A nanobody against a gamma-glutamylcyclotransferase family protein

The surface we are looking at is a largely helical patch on a gamma-glutamylcyclotransferase family protein, where methionines, tyrosines and small hydrophobic side chains lie among several acidic ones. A nanobody covers it with its three binding loops, CDR1, CDR2 and CDR3.

Here is the target: MTSDLLFVYGTLMRGFDHPMAKLLAGNADFLAEAQCRGRLYLVKHYPGLVRSDDAADIVHGELFRLRARDAMLDEFDMYEACGEGFPPPTEYVREMLPVRLADGSISEAWTYLYNWPVTDLPRIASGRFLEH

And here is the starting binder: QVQLQESGGGLVQAGGSLRLSCTTSGRTGRIFVSSWFRQAPGEEREFVGAITRVFGATYYADSVKGRFTISRDNAKNTFYLQMNSLKTEDTAVYYCAADTGGRNFGLSEDYDYWGQGTQVTVSS

Predicted complex (target, then binder):
């Protein structure tokens, strides 16, 4: 069964005055703050997450359960301009990523990962978009 | 490219109703979000509400919630703003707008395409 969990780490998080953040909040259930293994970069006014094998590389975000999973993921794919109908390589790709909750539990969640080169982008070393 | 044209504006008594239409043309298959904005003289443009293409979720400004409804007719490439229980403070030029996706979406004036506007005047 395909997961109905979405991990967000940028402008889709609660408290952003952003229409997609508001649509997420109105059509999904916030479950918990969570973290994943990765590095966070500042792309423009929004961040990009890349995977990392380094245990010191932590990105902080929020875990949601989508109510109408397939429609919502299609909606966010349009927003992220990725998936079928968008010419590769797209700026973001949607992948499953393990995320850790405060109780130490691990959940698999959909995440939009940055898919372009990051060599010239500033790293958000804290792993927290809100503190950058 | 996407073109938008509003219609349905006019003069209406307070407490009345009016329905605005926004007809879209061009590359409409890439429209991600369809929105209504309004602007009274001397004021900043104000978000009214939006509807998303895929999920069909609606979002409204607090000032109009419960009184205004956005809907769409994909067969006609048209979306609508049904305005009920109109107040004199609803008097404004109403604009439809469309965002074709990507990272530029917002509630602000950063929408990709705009209509020319239609006047709504609510008299007491």
């Amino acid at each position: 069964m395909t997961s109905d969990l979405l991990f967000v780490y940028g402008t889709l998080m609660r408290g952003f005055d952003h229409p997609m953040a508001k649509l997420l909040a109105g059509n999904a259930d916030f479950l918990a703050e969570a973290q994943c293994r990765g590095r966070l970069y500042l792309v423009k006014h929004y961040p990009g997450l890349v995977r990392s094998d380094d245990a010191a590389d932590i990105v902080h975000g929020e875990l949601f359960r989508l109510r109408a999973r397939d429609a919502m993921l299609d909606e966010f794919d349009m927003y992220e301009a990725c998936g079928e109908g968008f010419p590769p390589p797209t700026e973001y790709v949607r992948e499953m990523l393990p995320v850790r909750l405060a109780d130490g539990s691990i959940s698999e969640a959909w995440t939009y990962l940055y898919n372009w080169p990051v060599t010239d982008l500033p790293r958000i070393a804290s792993g927290r978009f809100l503190e950058h | 490219q996407v073109q938008l044209q509003e219609s349905g504006g006019g003069l209406v008594q307070a407490g009345g109703s009016l329905r605005l239409s926004c007809t879209t043309s061009g590359r409409t298959g890439r429209i991600f979000v369809s929105s209504w904005f309004r602007q009274a003289p001397g004021e900043e443009r104000e978000f009214v509400g939006a509807i998303t293409r895929v999920f069909g979720a609606t979002y409204y400004a607090d000032s109009v919630k419960g009184r205004f409804t956005i809907s769409r007719d994909n067969a006609k490439n048209t979306f609508y703003l049904q305005m009920n229980s109109l107040k004199t403070e609803d008097t404004a030029v109403y604009y439809c707008a469309a965002d074709t996706g990507g990272r530029n979406f917002g509630l602000s004036e950063d929408y990709d395409y705009w209509g020319q506007g239609t006047q709504v005047t609510v008299s007491s």

Residues are numbered sequentially along each chain, not by an antibody scheme. All the structures and outcomes we discuss are computed, not measured. Each mutant is made from, and compared with, the best design so far, which we call the parent sequence.

1. The binder is altered by Val33 to Leu in CDR1 and Asp99 to Ala in CDR3, and its predicted grip on the target is greatly tightened. Neither position makes steady contact with the target, before or after. Elsewhere, the binder gives up some packing against target Asp74 and Glu75 and a backbone hydrogen bond to target Tyr79, so the contacts do not explain the gain. Both substitutions enter the parent sequence.

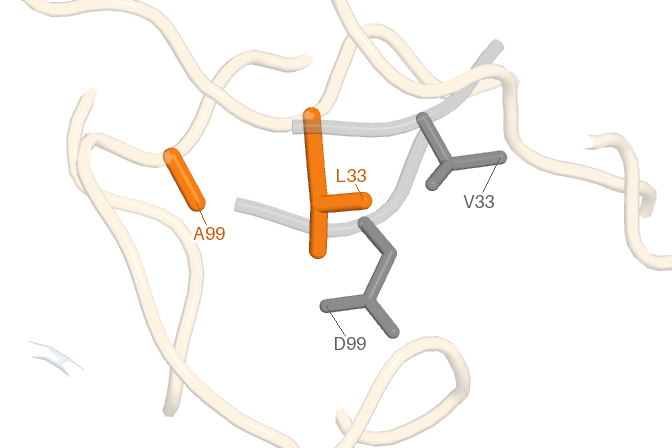
Binder Val33 to Leu and Asp99 to Ala, with old side chains gray and new ones orange; target residues, blue in close-ups, are too distant to appear here. Here and below, any dashes link polar atoms that lie close in one sampled model; a bond that most other predictions lack is treated as absent in the text.

2. In the Phe32 to Tyr mutant, the binder's modelled hold is weaker. Either ring lies against target Glu75, Met78 and Tyr79, so the contacts at this CDR1 position offer no clear cause. Perhaps the added hydroxyl is costly to bury. We keep Phe32.

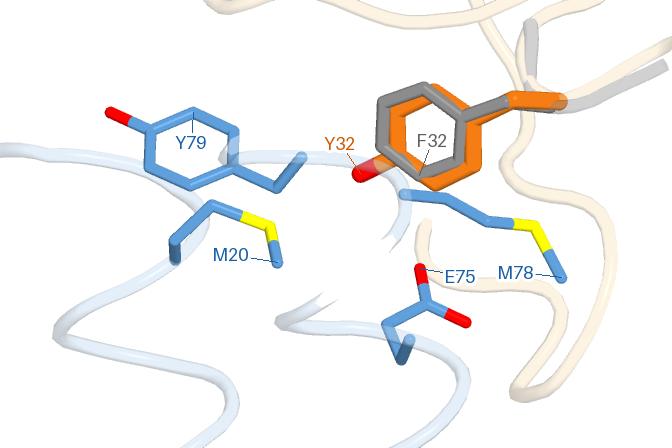
Binder Phe32 to Tyr, beside target Met20, Glu75, Met78 and Tyr79.

3. Changing Phe55 to Asn in CDR2 is predicted to make the nanobody bind far worse. The phenylalanine rests on target Leu23, Asn27, Ala71, Met72 and Glu75, and its backbone hydrogen-bonds to that glutamate. The mutant cannot be placed reliably on the target, plausibly because a small amide cannot cover this largely nonpolar patch.

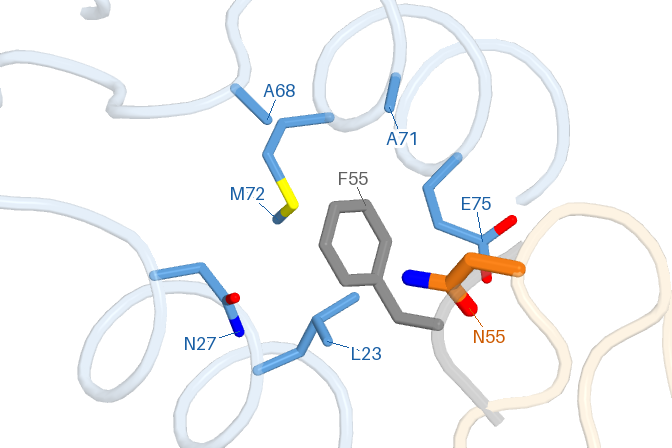
Binder Phe55 to Asn, among target Leu23, Asn27, Ala68, Ala71, Met72 and Glu75.

4. With Thr52 to Asn in CDR2, predicted binding goes down sharply. The threonine hydrogen-bonds to target Glu75, whereas the mutant has no well-defined binding arrangement. Asparagine can also donate a hydrogen bond, so threonine's reach and shape may be what suits this site.

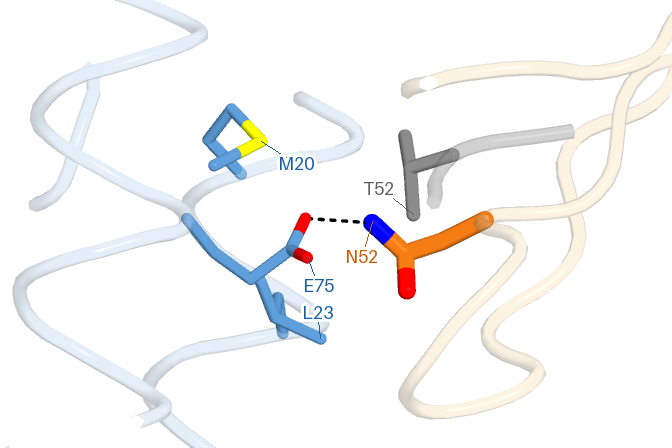
Binder Thr52 to Asn, near target Met20, Leu23 and Glu75.

5. Once we consider Asn104 to Asp with Phe105 to Arg in CDR3, binding is expected to fall far below that of the parent sequence. Binder Asn104 only grazes target His45, while Phe105 sits against target Met20 and Tyr79. The mutant's placement is uncertain. A charge probably suits those hydrophobic partners poorly, but we cannot separate the two substitutions.

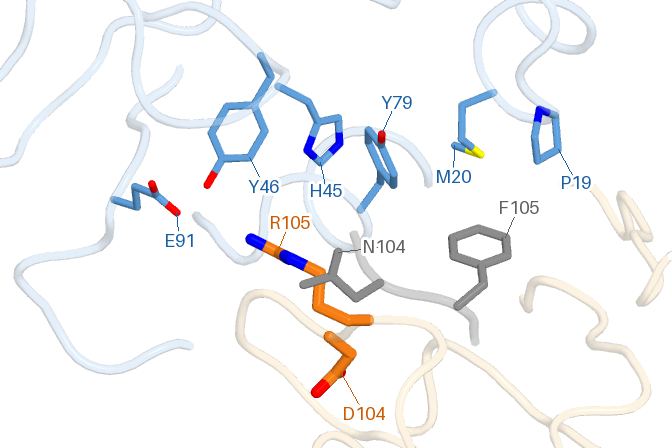
Binder Asn104 to Asp and Phe105 to Arg, laid onto the parent's pose near target Pro19, Met20, His45 and Tyr79.

6. Once Phe32 to Val in CDR1 and Gly102 to Trp in CDR3 are introduced, the modelled interaction weakens greatly. In the parent, the ring meets target Glu75, Met78 and Tyr79, and the glycine hydrogen-bonds to target Met78, backbone to backbone. No dependable complex emerges for the mutant. Valine may leave a gap, and tryptophan may obstruct that close backbone approach.

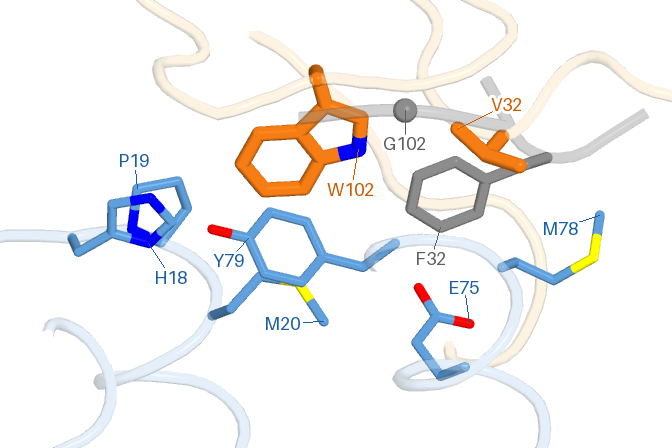
Binder Phe32 to Val and Gly102 to Trp, with target Met20, Glu75, Met78 and Tyr79.

7. CDR1 is altered by Arg30 to Ser and Phe32 to Tyr, and the computed grip is greatly loosened. Binder position 30 loses its contact with target Gly85, while the new ring keeps target Met78 but loses Glu75 and Tyr79. The tyrosine alone costs less, which suggests that removing the arginine adds to the damage.

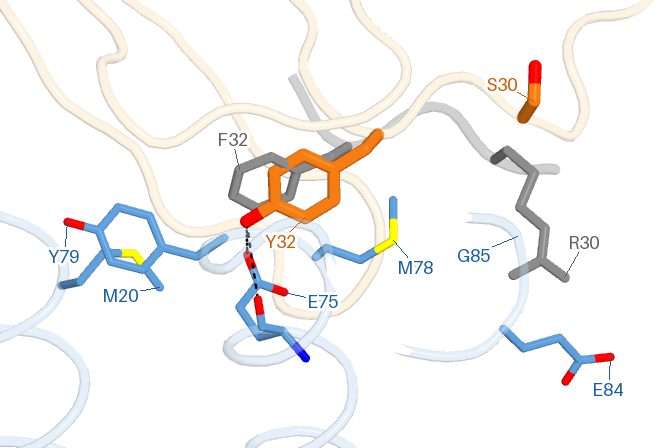
Binder Arg30 to Ser and Phe32 to Tyr, with target Glu75, Met78, Tyr79, Glu84 and Gly85.

8. In the mutant combining Thr58 to Arg in CDR2 with Gly102 to Ile, the predicted hold is much weaker. The threonine merely brushes target Pro19, while the glycine bonds to the backbone of target Met78. The mutant finds no convincing fit. A branched side chain may crowd the glycine's site, although the new arginine could also contribute.

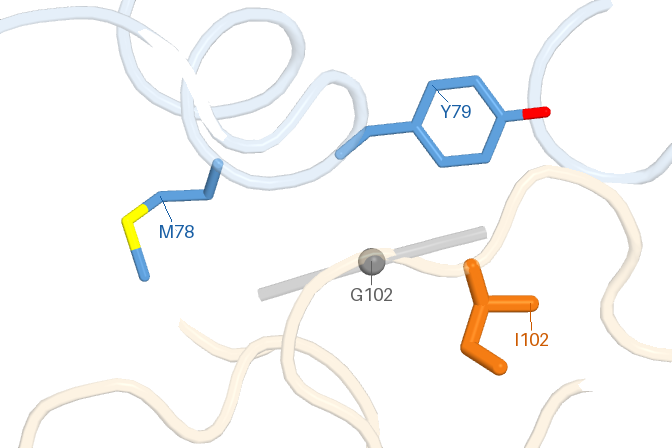
Binder Gly102 to Ile, beside target Met78 and Tyr79.

9. Together, Phe32 to Leu and Thr52 to Ile are expected to make the nanobody bind far worse. Leucine lacks the flat ring that meets target Glu75, Met78 and Tyr79, and isoleucine has no hydroxyl to offer target Glu75. Either loss could matter, but the mutant's position is too uncertain for us to read new contacts.

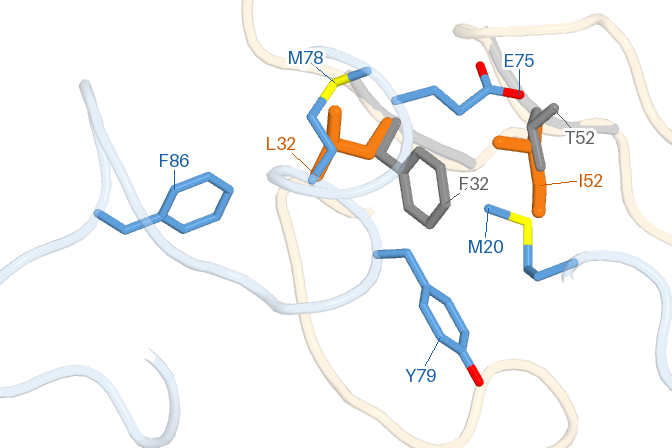
Binder Phe32 to Leu and Thr52 to Ile, laid onto the parent's pose near target Met20, Glu75, Met78 and Tyr79.

10. With Arg103 to Trp in CDR3, computed binding goes down steeply. The arginine lies against target Tyr46, Tyr79 and Tyr92 and forms a salt bridge with target Glu80. Tryptophan yields no trustworthy arrangement. This site seems to suit a long, positive side chain, able to engage aromatic rings and an acid at once.

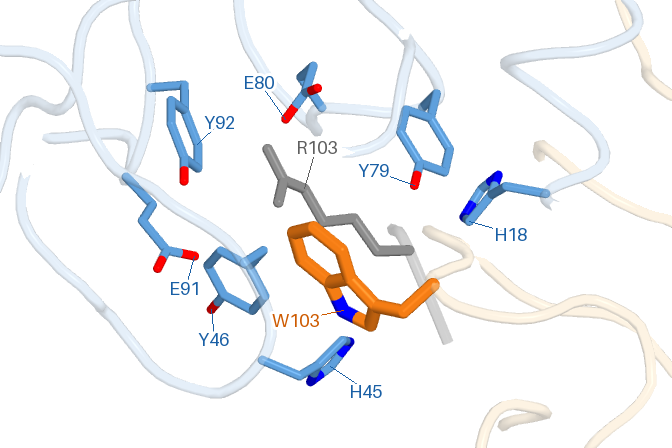
Binder Arg103 to Trp, among target Tyr46, Tyr79, Glu80 and Tyr92.

11. Once we turn to Ala57 to Val in CDR2, binding is expected to increase relative to the parent sequence. Alanine scarcely reaches target Pro19 and Leu23, whereas valine settles against both. Its extra methyl groups probably fill spare room on this hydrophobic surface. We carry Val57 forward.

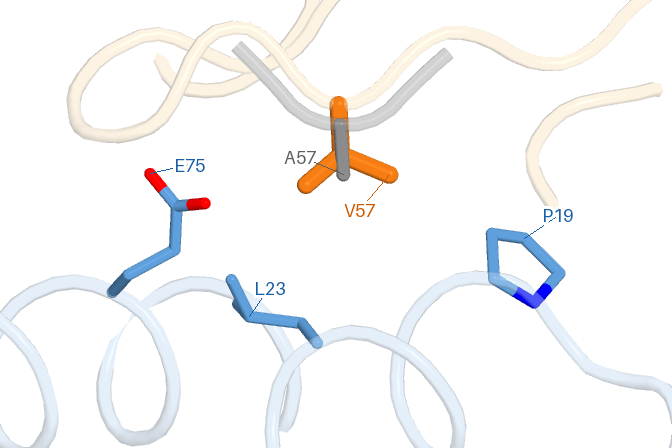
Binder Ala57 to Val, beside target Pro19, Leu23 and Glu75.

12. Once Phe32 to His and Gly102 to Ile are introduced, the predicted interaction weakens greatly. The parent's ring contacts with target Glu75, Met78 and Tyr79, and its backbone bond to Met78, give way to an ill-defined complex. Histidine may be too polar, or isoleucine too bulky; neither is tested alone.

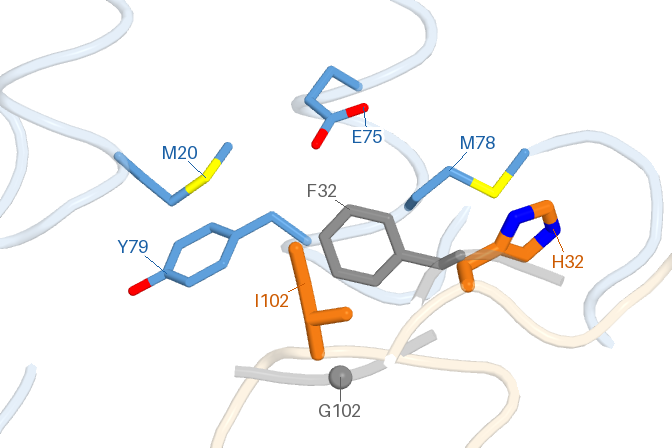
Binder Phe32 to His and Gly102 to Ile, with target Met20, Glu75, Met78 and Tyr79.

13. CDR2 is altered by Arg53 to His and Phe55 to Met, and the modelled grip is loosened. Binder position 53 only skims target Glu75 either way. Methionine keeps the ring's partners and the backbone hydrogen bond, and also reaches target Asn27. The contacts leave the decline unexplained, though losing a rigid ring or a positive charge might matter.

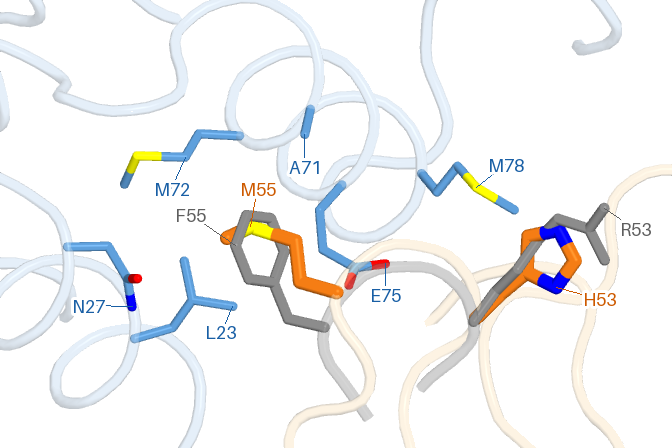
Binder Arg53 to His and Phe55 to Met, with target Leu23, Asn27, Ala71, Met72 and Glu75.

14. In the mutant with Val54 to Tyr and Phe55 to Thr, the computed hold is far weaker. Both original CDR2 residues nestle against target Ala71 and Glu75 and bond to that glutamate through their backbones. The mutant cannot be positioned with confidence. Enlarging one side chain while shrinking its neighbour may spoil the loop's fit against the helix.

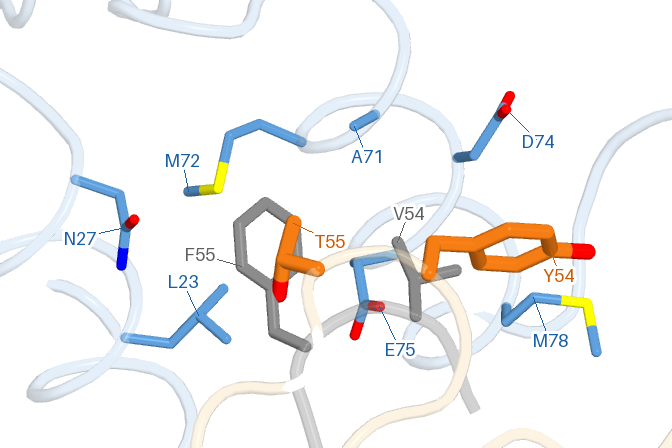
Binder Val54 to Tyr and Phe55 to Thr, with target Leu23, Ala71, Met72, Asp74 and Glu75.

15. Pairing Phe55 to Trp with Thr58 to Ile is predicted to make the nanobody bind much worse. Tryptophan covers the same patch plus target Asn27, but the backbone bond to target Glu75 disappears, as does binder Val54's packing there. Binder position 58 loses its faint contact with target Pro19. The larger ring may displace the loop, though its effect is not isolated.

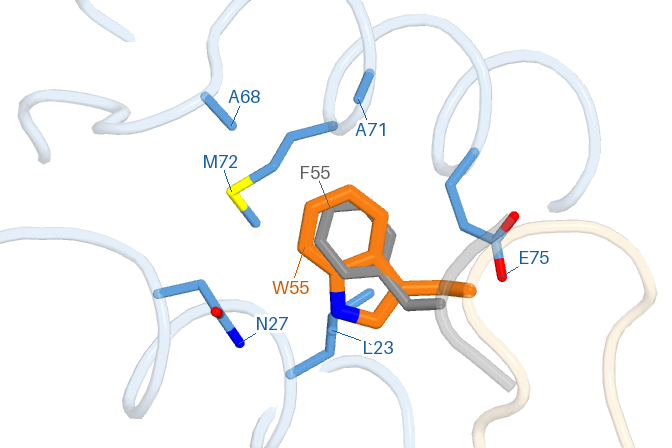
Binder Phe55 to Trp, among target Leu23, Asn27, Ala68, Ala71, Met72 and Glu75.

16. With Thr100 to Pro and Leu107 to Glu in CDR3, predicted binding goes up. Before and after, binder position 100 only grazes target Met78 and Phe86, and position 107 has no stable partner. Elsewhere, binder Arg53 gains a salt bridge to target Asp74. The benefit may be indirect, perhaps through loop shape, and we cannot assign it to either substitution. Both join the parent sequence.

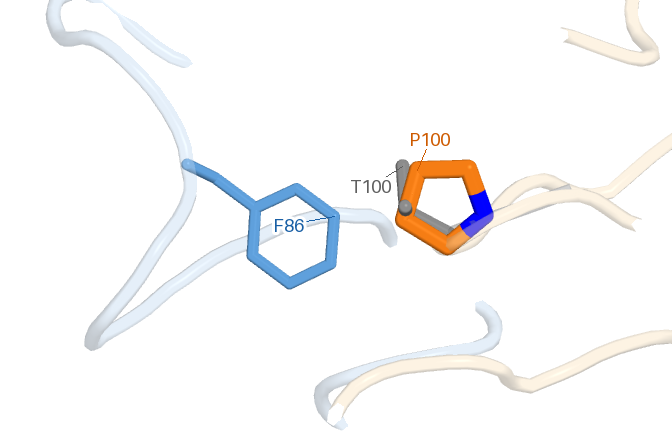
Binder Thr100 to Pro, near target Phe86.

17. Once we consider Phe55 to Tyr, binding is expected to decrease relative to the parent sequence. Tyrosine retains the contacts with target Leu23, Asn27, Ala71, Met72 and Glu75, including the backbone bond, but binder Arg30 loses a hydrogen bond to the backbone of target Glu84. The local contacts do not explain the result, although a hydroxyl may be unwelcome on this patch.

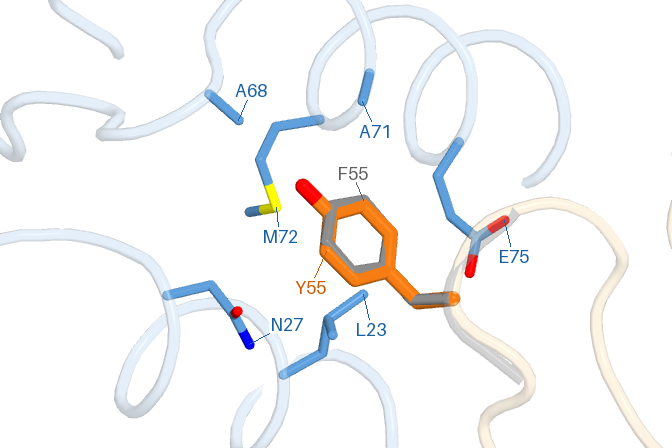
Binder Phe55 to Tyr, among target Leu23, Asn27, Ala68, Ala71, Met72 and Glu75.

18. Once Arg103 to Val is introduced, the modelled interaction weakens severely. The salt bridge to target Glu80 and the packing among target Tyr46, Tyr79 and Tyr92 dwindle to a light touch on Tyr79. CDR1 gains contacts with target Met20, Asp74 and Met78, while CDR2 loses its own with Ala71 and Asp74. As with tryptophan, the likely problem is losing arginine's combination of reach and charge.

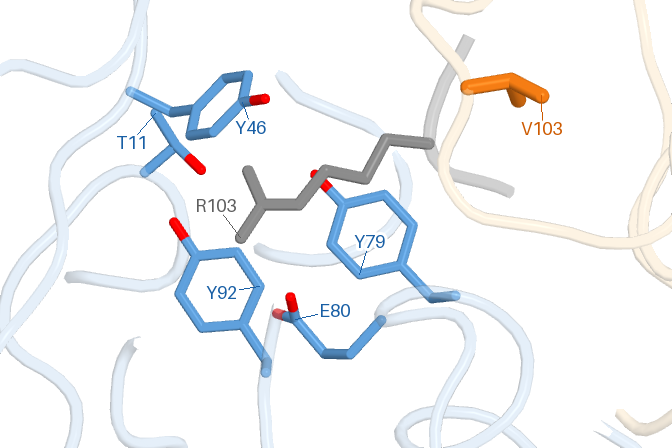
Binder Arg103 to Val, among target Thr11, Tyr46, Tyr79, Glu80 and Tyr92.

The best design overall is mutant 16, which is predicted to bind far better than the start and has a confidently modelled interface. It carries Val33 to Leu, Ala57 to Val, Asp99 to Ala, Thr100 to Pro and Leu107 to Glu.

Here is its sequence: QVQLQESGGGLVQAGGSLRLSCTTSGRTGRIFLSSWFRQAPGEEREFVGAITRVFGVTYYADSVKGRFTISRDNAKNTFYLQMNSLKTEDTAVYYCAAAPGGRNFGESEDYDYWGQGTQVTVSS

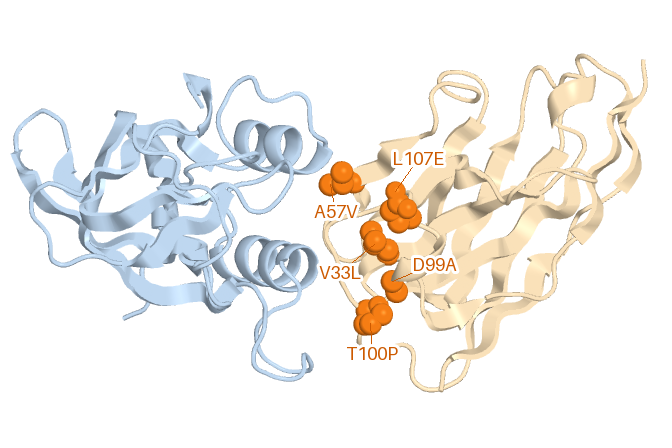
The final complex, with the target pale blue, the binder pale orange and side chains that differ from the start as orange spheres.

So what does this target want? The predictions favor phenylalanine at binder position 32, against target Met78 and Tyr79, and at 55, against target Leu23, Ala71 and Met72; even tyrosine does worse at both. They favor Thr52 for its hydrogen bond to target Glu75, Arg103 between the target's tyrosines and Glu80, and a modest hydrophobic side chain, valine, at 57. The binder's Arg30, Arg53, Val54, Gly102 and Phe105 also serve the interface and look worth keeping, though they are changed only in pairs.

The predictions disfavor shrinking those rings or making them more polar, replacing Arg103 and, probably, adding bulk at Gly102. They reward leaving that core intact, filling out a loose contact beside it, and adopting two pairs with little direct contact of their own: Leu33 with Ala99, and Pro100 with Glu107.